User: How can an antibody grip acyl carrier protein, a small acidic target whose exposed charges and backbone groups are already well served by water?

Target: MFDKIAEIIASQLRADQADITEDTNVMEDLGADSLDVVEILMAIEENFGVSVSDDEIPNLKTVRDIVEYVESNM

Starting Fv: VH: QVKLQQSGAEFVKAGASVKLSCKTSGYDFTSLTIHWVKQSPGQGLEWIGEIKSKNGLKNYNQKFKGKATLTVDKSSSTAYMHLNSLTSEDSAVYYCTSEKHGLSSWGQGTTVTVSS VL: DIELTQSPLSLPVSLGDQASISCTSSQSLLSEYVSIKLHWYLQKPGQSPKLLIYTVSNRASGVPDRFSGSGSGTDFTLKISRVEAADLGIYFCSQSYGTTDTFGGGTKLEIK

Structure prediction before any mutation:
Amino acid sequence: MFDKIAEIIASQLRADQADITEDTNVMEDLGADSLDVVEILMAIEENFGVSVSDDEIPNLKTVRDIVEYVESNM
Amino acid sequence: QVKLQQSGAEFVKAGASVKLSCKTSGYDFTSLTIHWVKQSPGQGLEWIGEIKSKNGLKNYNQKFKGKATLTVDKSSSTAYMHLNSLTSEDSAVYYCTSEKHGLSSWGQGTTVTVSS
Amino acid sequence: DIELTQSPLSLPVSLGDQASISCTSSQSLLSEYVSIKLHWYLQKPGQSPKLLIYTVSNRASGVPDRFSGSGSGTDFTLKISRVEAADLGIYFCSQSYGTTDTFGGGTKLEIK
Repeated sequence: MFDKIAEIIASQLRADQADITEDTNVMEDLGADSLDVVEILMAIEENFGVSVSDDEIPNLKTVRDIVEYVESNM
Repeated sequence: QVKLQQSGAEFVKAGASVKLSCKTSGYDFTSLTIHWVKQSPGQGLEWIGEIKSKNGLKNYNQKFKGKATLTVDKSSSTAYMHLNSLTSEDSAVYYCTSEKHGLSSWGQGTTVTVSS
Repeated sequence: DIELTQSPLSLPVSLGDQASISCTSSQSLLSEYVSIKLHWYLQKPGQSPKLLIYTVSNRASGVPDRFSGSGSGTDFTLKISRVEAADLGIYFCSQSYGTTDTFGGGTKLEIK
């Protein structure tokens, strides 16, 4: 699951996937804004069927947070 | 709609440096990624690099590392490109552009003419 | 870097003709989880480039439906069903896969 989420994030944010780790902070380390985060989460929903409510978005800071959320809600 | 207004034409001698500007309006600057593109005589387009306005994170075309330096000034909503050690090969039109889905908004271009 | 090769370099047409422009990538642009990052631009004489098509087949805002894009993997095509005078200029494909963009060499659409 990590590699799949990392591929989506790297594509959306123009980052090298090889530089992404579970501890990578999407907004602080990769420069995502709130719109980028929404677009990443939309791509995750399209691929894995997991939706994220607006209330949960602030809790998804690292790639690990996103991976754990997706795995827990599949 | 984001609007991109570029600085005026530059006429410079070889070996000099120039700093080109790209002032944005009509959108939140900190949400933009600003790209720079070179158009050589004969109409080729080359991507130089991009910079995220929020935090200054950059990607460069390897060909332009050492030639171009990208910066942003959030207080003026302006992106800059510094070109050093100019040669006649650097004579071109330079565009700034912003990304949304592809390079969706383009500045008017800045012509740089380098004399030997 | 991913090289994009356009064909033809010059495409002379009569108004009302169909036109077809090819873009071939040096490596596959396929991704399992994200849209293919292949885009098309038109640069009219004396103007900046304008986005026509993004992610292979999506028309940018205000682009008429006589423009269509298709393709996958390494081979991509832009079609114009009925060429108008406003369509004349140079067409570029580009890719934004990974962290480096590249452009095709351009195809000049001109009246014969």

Advisor: It must replace that water with well-placed polar partners and a close fit. The structures and binding effects here are all computed, and however plausible, none is measured.

Numbering is sequential along each chain. H: and L: mark the binder's heavy and light chains, and unprefixed residues are the target's. Initially, Arg14 in a target loop forms salt bridges with H:Glu50 and L:Asp101, CDR-H2 lies near Gly31, and CDR-L1 covers the helix around Ile8.

User: What does H:K52Y/L:S31D do?

Advisor: It is predicted to bind far worse than the start. H:Lys52 in CDR-H2 rests against Gly31, and L:Ser31 in CDR-L1 hydrogen-bonds to Glu7. An aspartate might repel that glutamate, but the variant has no reliable pose to check this against.

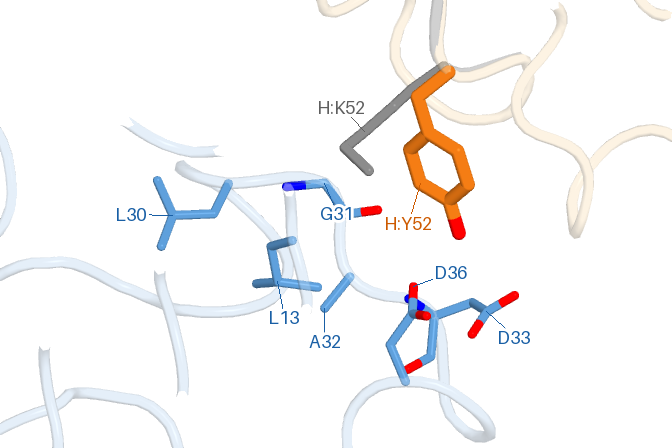
H:K52Y near Leu13, Gly31 and Asp36, with the variant overlaid on the earlier pose, the old side chain gray, the new one orange and target residues blue. Dashes in these pictures mark polar contacts in a single prediction; only those that persist from model to model count as bonds in the text.

User: And H:N59L/L:Y97I?

Advisor: This pair is predicted to impair binding. H:Asn59 in CDR-H2 hydrogen-bonds to the Arg14 backbone, which a leucine side chain cannot do, while L:Tyr97 in CDR-L3 only grazes Arg14. Losing that bond is a plausible cause, though the new pose is uncertain.

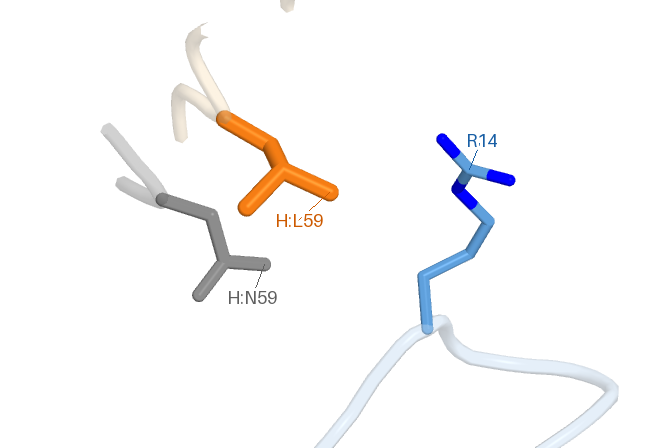
H:N59L beside target Arg14.

User: What about H:N59V/L:G98W?

Advisor: The variant is predicted to bind far worse. Valine also lacks the amide of H:Asn59, and tryptophan adds bulk where the CDR-L3 backbone at L:Gly98 bonds to Arg14. Either could hurt, and no trustworthy pose emerges to separate them.

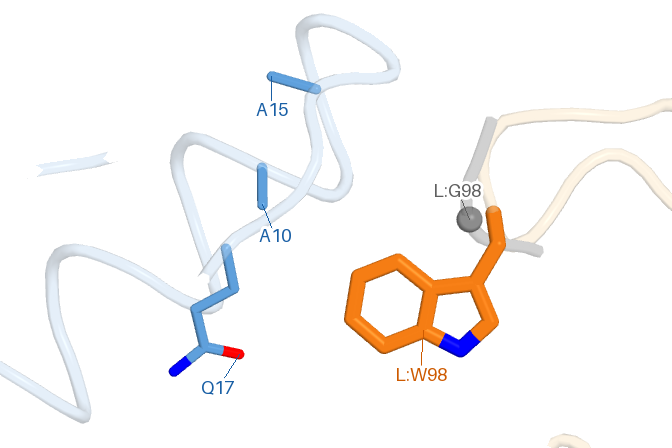
L:G98W with target Ala10, Ala15 and Gln17.

User: How does H:N59Y/L:Y33F fare?

Advisor: It is predicted to bind worse, so the start remains the current lead. L:Tyr33 lies against Lys4, Ile8, Asn47 and Phe48. Phenylalanine keeps its ring but drops the hydroxyl, while H:Tyr59 replaces a compact hydrogen-bonding group with a large one. The resulting contacts cannot be placed with confidence.

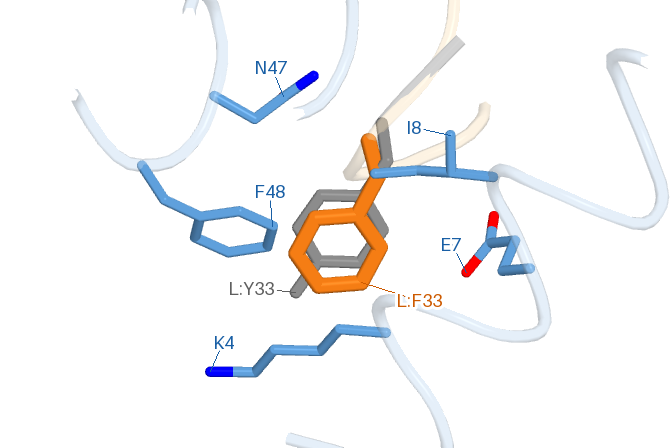
L:Y33F among target Lys4, Glu7, Ile8, Asn47 and Phe48.

User: What happens with H:L57R/L:D101S?

Advisor: This step is predicted to improve binding and becomes the current lead. In CDR-H2, H:Leu57 simply leans on Leu30, whereas arginine hydrogen-bonds to the backbone of Leu13, Arg14 and Leu30 and contacts Ala15. Its branched guanidinium probably suits these exposed carbonyls.

In CDR-L3, L:Ser101 trades the salt bridge with Arg14 for a hydrogen bond, and the L:Thr100 backbone now bonds to Arg14 too. Both mutations carry forward, with their separate contributions unknown.

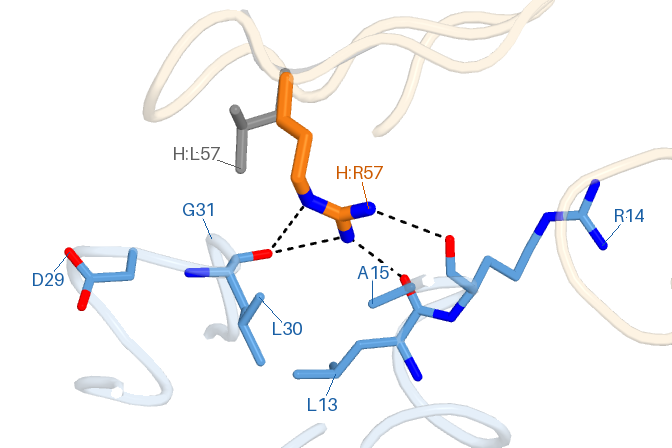
H:L57R with target Leu13, Arg14, Ala15 and Leu30.

User: What does H:N59V/L:S96G do to that design?

Advisor: It is predicted to impair binding greatly. H:Val59 touches Arg14 without the old hydrogen bond, and L:Gly96 in CDR-L3 loses the backbone bond that serine makes to Arg14. The pose shifts: H:Trp47 meets Arg14, but H:Arg57 loses its bonds to Arg14 and Leu30, and H:Lys54 its bond to Ala32. These polar contacts appear to depend on one another.

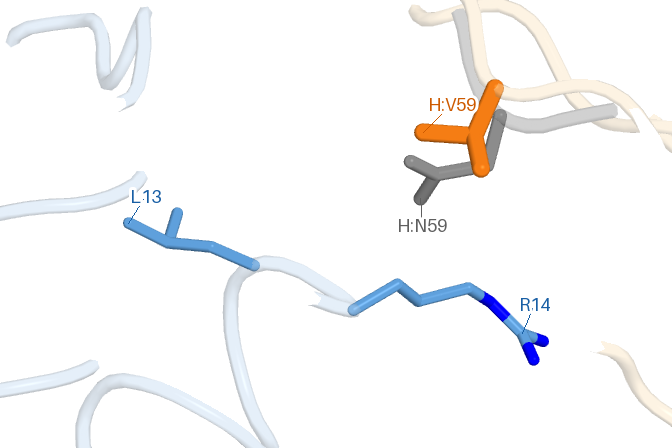
H:N59V near Leu13 and Arg14, with the old binder overlaid on the new pose.

User: And H:S31D/H:K52Y?

Advisor: That design is predicted to bind worse. H:Tyr52 keeps the Gly31 contact and adds a bond to the Leu13 backbone. However, where H:Ser31 in CDR-H1 merely brushes Asp33, aspartate presses a like charge against it, and the bond from H:Lys54 to Ala32 disappears. Repulsion may outweigh whatever tyrosine offers.

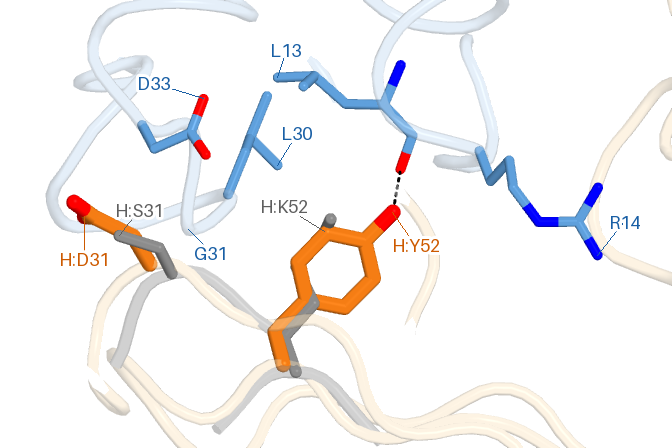
H:S31D/H:K52Y with target Leu13, Gly31 and Asp33.

User: What about H:K52Y/L:Y97L?

Advisor: Together they are predicted to impair binding severely, and no dependable pose results. The original contacts, H:Lys52 against Gly31 and L:Tyr97 skimming Arg14, do not explain so large a drop. The light-chain ring might support the shape of CDR-L3, but that is conjecture.

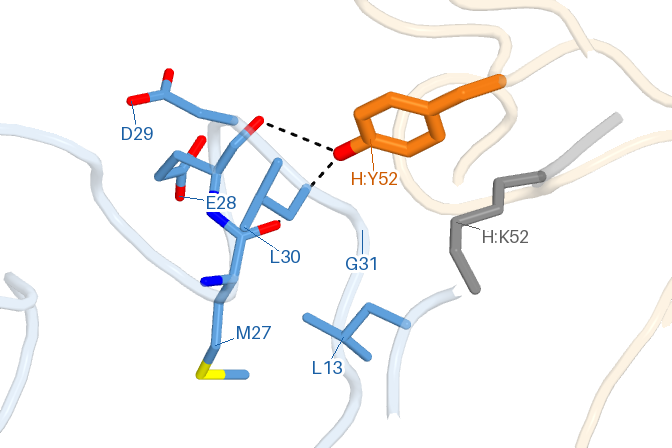
H:K52Y with target Leu13 and Met27 through Gly31.

User: How does H:R57V/L:T100E compare?

Advisor: It is predicted to bind worse than the current lead. Valine gives up the backbone bonds of H:Arg57 and hardly reaches Gly31, while L:Glu100 loses the backbone bond to Arg14. H:Lys54 also releases Ala32. A new bond from L:Lys37 to Ser11 apparently cannot compensate.

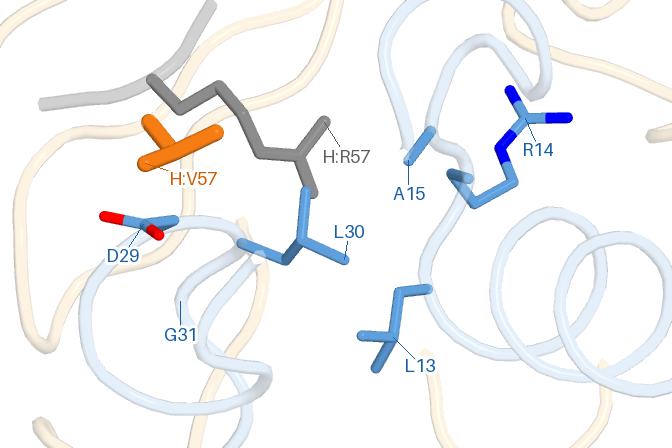
H:R57V with target Leu13, Arg14, Leu30 and Gly31.

User: What comes of H:K54F/L:T100Y?

Advisor: These mutations are predicted to impair binding. L:Tyr100 preserves the backbone bond to Arg14. In CDR-H2, H:Phe54 still contacts Gly31 but cannot make lysine's bond to the Ala32 backbone. Removing a positively charged donor near an acidic surface may be the cost.

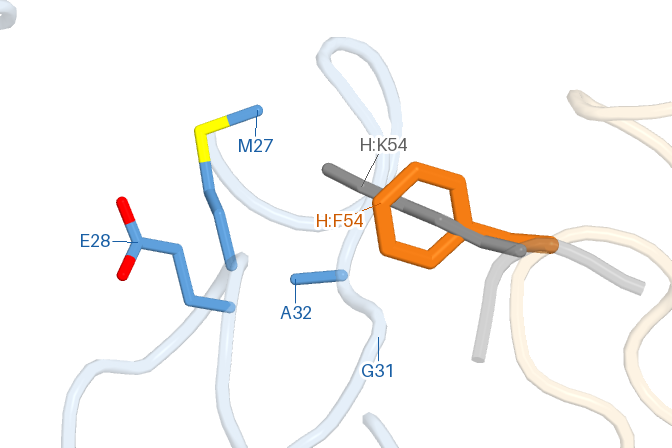
H:K54F with target Met27, Glu28, Gly31 and Ala32.

User: And L:K37R/L:S96G?

Advisor: This variant is predicted to bind better and takes over as the current lead. In CDR-L1, L:Lys37 bonds to the Ser11 backbone; arginine reaches the Gln12 backbone as well and lies against Arg14 despite their like charges. L:Gly96 keeps its backbone bond to Arg14 here, so that bond does not require serine.

L:Val34 gains contact with Gln12 and L:Thr99 with Arg14, while the bonds from H:Lys54 to Ala32 and L:Tyr33 to Asn47 go. Arginine's wider reach may help, though neither mutation is tested alone.

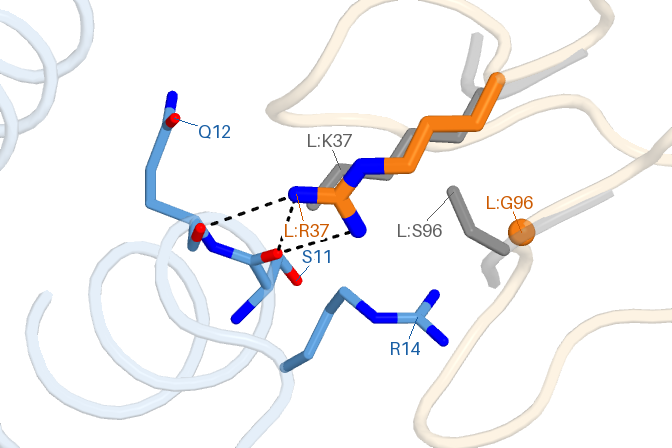
L:K37R/L:S96G with target Ser11, Gln12 and Arg14.

User: What does H:K52Q/L:S31Q give?

Advisor: A design predicted to bind worse. H:Gln52 exchanges lysine's Gly31 contact for a bond to the Leu30 backbone, and L:Gln31 just brushes Ser11, where serine now has no stable contact. H:Lys54 leaves Gly31 for a salt bridge with Glu28, and L:Thr99 leaves Ala15 while bonding to Arg14. Poorer coverage of Gly31 may outweigh the polar gains.

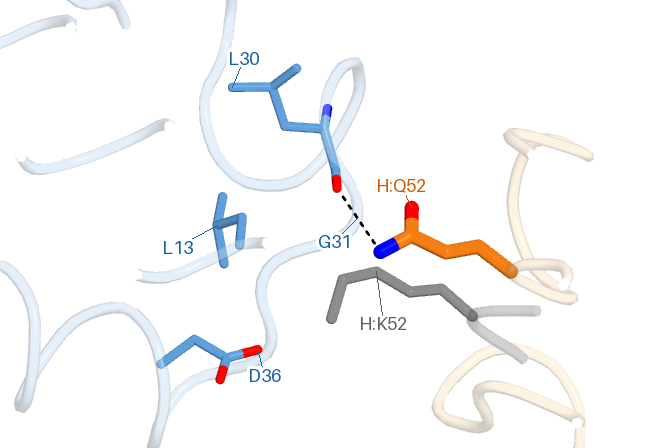
H:K52Q with target Leu13, Leu30, Gly31 and Asp36.

User: How about H:R57K/L:T99I?

Advisor: It is predicted to bind far worse. L:Ile99 touches Arg14 and Ala15 just as threonine does, but H:Lys57 holds none of arginine's contacts. H:Lys52 and L:Val34 also lose contacts, although L:Tyr33 regains some. Charge alone therefore seems insufficient at H:57, probably because lysine cannot span the same backbone groups.

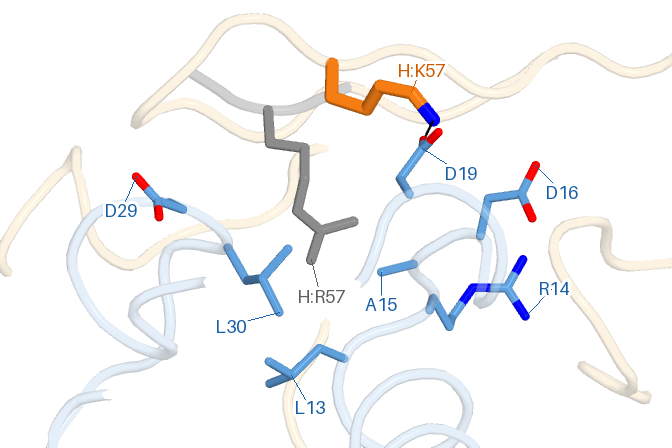
H:R57K with target Leu13, Arg14, Ala15 and Leu30.

User: And H:R57D/L:T100I?

Advisor: This step is predicted to impair binding sharply. Aspartate cannot donate arginine's hydrogen bonds and sits at the fringe of Asp29 and Leu30, where its charge is probably unwelcome. L:Ile100 loses the backbone bond to Arg14. New bonds from H:Lys52 to Leu13 and H:Lys54 to Ala32 do not rescue the pair.

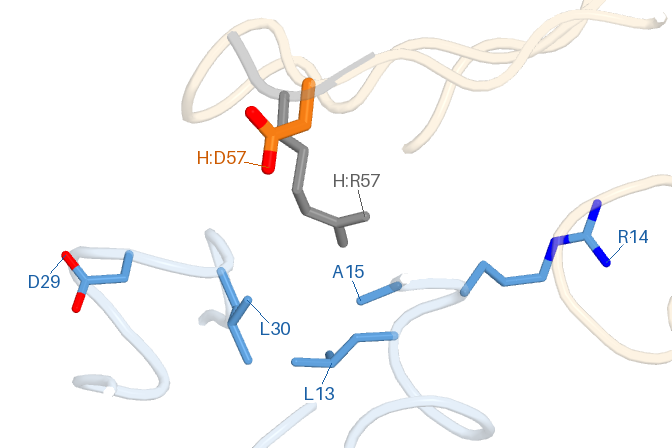
H:R57D with target Leu13, Arg14, Asp29 and Leu30.

User: What happens with H:K52Y/H:L103I?

Advisor: The pair is predicted to improve binding, and both mutations join the current lead. H:Tyr52 retains lysine's Gly31 contact and bonds to the Leu13 backbone. Salt bridges appear from H:Lys54 to Glu28 and from H:Lys100 to Asp33.

Neither leucine nor isoleucine at H:103 in CDR-H3 contacts the target consistently, so any effect there is probably indirect. Since H:K52Y also occurs in losing pairs, its value may depend on the accompanying mutation and background.

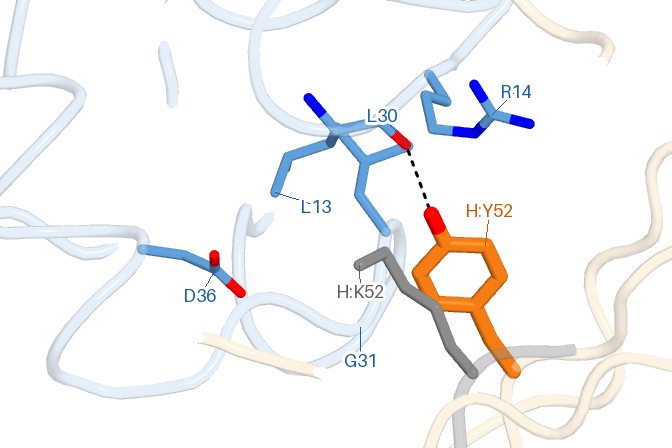
H:K52Y with target Leu13, Arg14, Leu30, Gly31 and Asp36.

User: What about H:R57L/L:G96S?

Advisor: Restoring these starting residues is predicted to impair binding greatly. Leucine cannot reproduce the bonds from H:Arg57 to Leu13, Arg14 and Leu30. Both serine and glycine at L:96 can bond to Arg14, making the lost arginine the likelier cause, but the pose is too uncertain to confirm it.

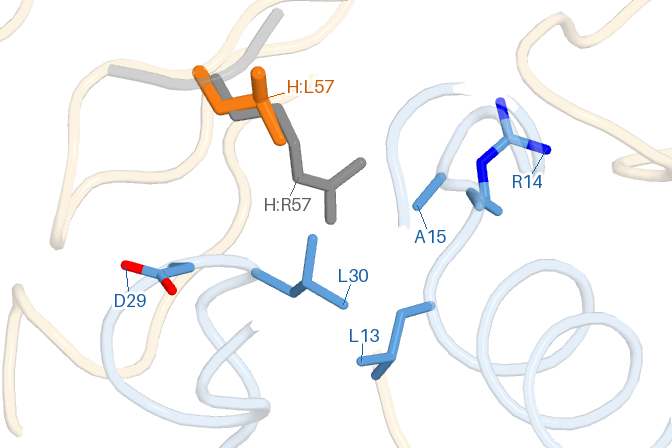
H:R57L with target Leu13, Arg14, Ala15 and Leu30.

User: How does H:Y52R/L:R37K do?

Advisor: It is predicted to bind worse. H:Arg52 keeps tyrosine's partners and adds a bond to the Gly31 backbone and a salt bridge with Asp36. Yet L:Lys37 loses the Gln12 bond and the close fit against Arg14, while its charge stays nearby. H:Lys54 trades its Glu28 salt bridge for contact with Met27, and H:His101 switches its bond from Asp33 to Glu39. The local gains seem not to repay the losses elsewhere.

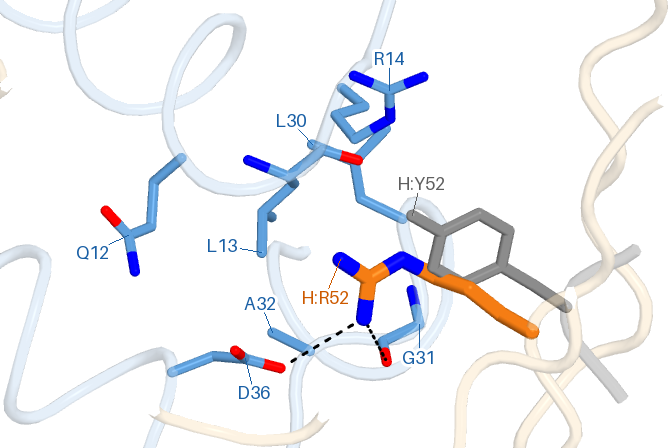
H:Y52R with target Leu13, Gly31 and Asp36.

User: Which design is best overall?

Advisor: The one carrying H:K52Y/H:L57R/H:L103I and L:K37R/L:S96G/L:D101S. It is predicted to bind far better than the start, with a confidently modelled interface.

Final Fv: VH: QVKLQQSGAEFVKAGASVKLSCKTSGYDFTSLTIHWVKQSPGQGLEWIGEIYSKNGRKNYNQKFKGKATLTVDKSSSTAYMHLNSLTSEDSAVYYCTSEKHGISSWGQGTTVTVSS VL: DIELTQSPLSLPVSLGDQASISCTSSQSLLSEYVSIRLHWYLQKPGQSPKLLIYTVSNRASGVPDRFSGSGSGTDFTLKISRVEAADLGIYFCSQGYGTTSTFGGGTKLEIK

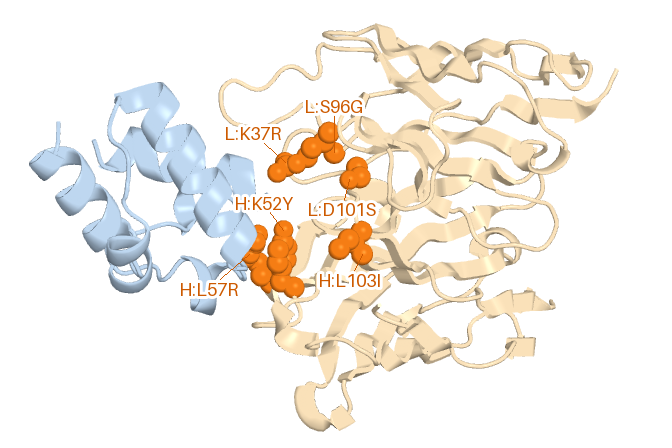
The whole final complex, with the target pale blue, the binder pale orange and side chains that differ from the start as orange spheres.

User: So what does this target want from a binder?

Advisor: The predictions favor surrounding Arg14 and hydrogen-bonding to the backbone around it. H:Glu50 supplies the countercharge, L:Ser101 a small polar partner, and L:Gly96, L:Gly98 and L:Thr100 their backbone groups. Arginine at H:57 spans Leu13, Arg14 and Leu30, asparagine at H:59 holds the Arg14 backbone, and arginine at L:37 reaches Ser11 and Gln12.

Around this core, they favor tyrosine at H:52 over Gly31 in the final setting, with aromatic L:Tyr33 and compact, nonpolar L:Val34 against the helix bearing Ser11. Positive side chains suit the acidic flank, where H:Lys54 pairs with Glu28 and H:Lys100 with Asp33 and Asp36, beside a hydrogen bond from H:His101 to Asp33.

They disfavor replacing H:Arg57, even with lysine, putting hydrophobic or aromatic residues at H:59, and adding acids beside Asp33 or Glu7. Bulk at L:98 and loss of the L:Tyr97 ring also look risky. Because every step pairs mutations, these preferences remain inferences, best supported at H:57 and H:59.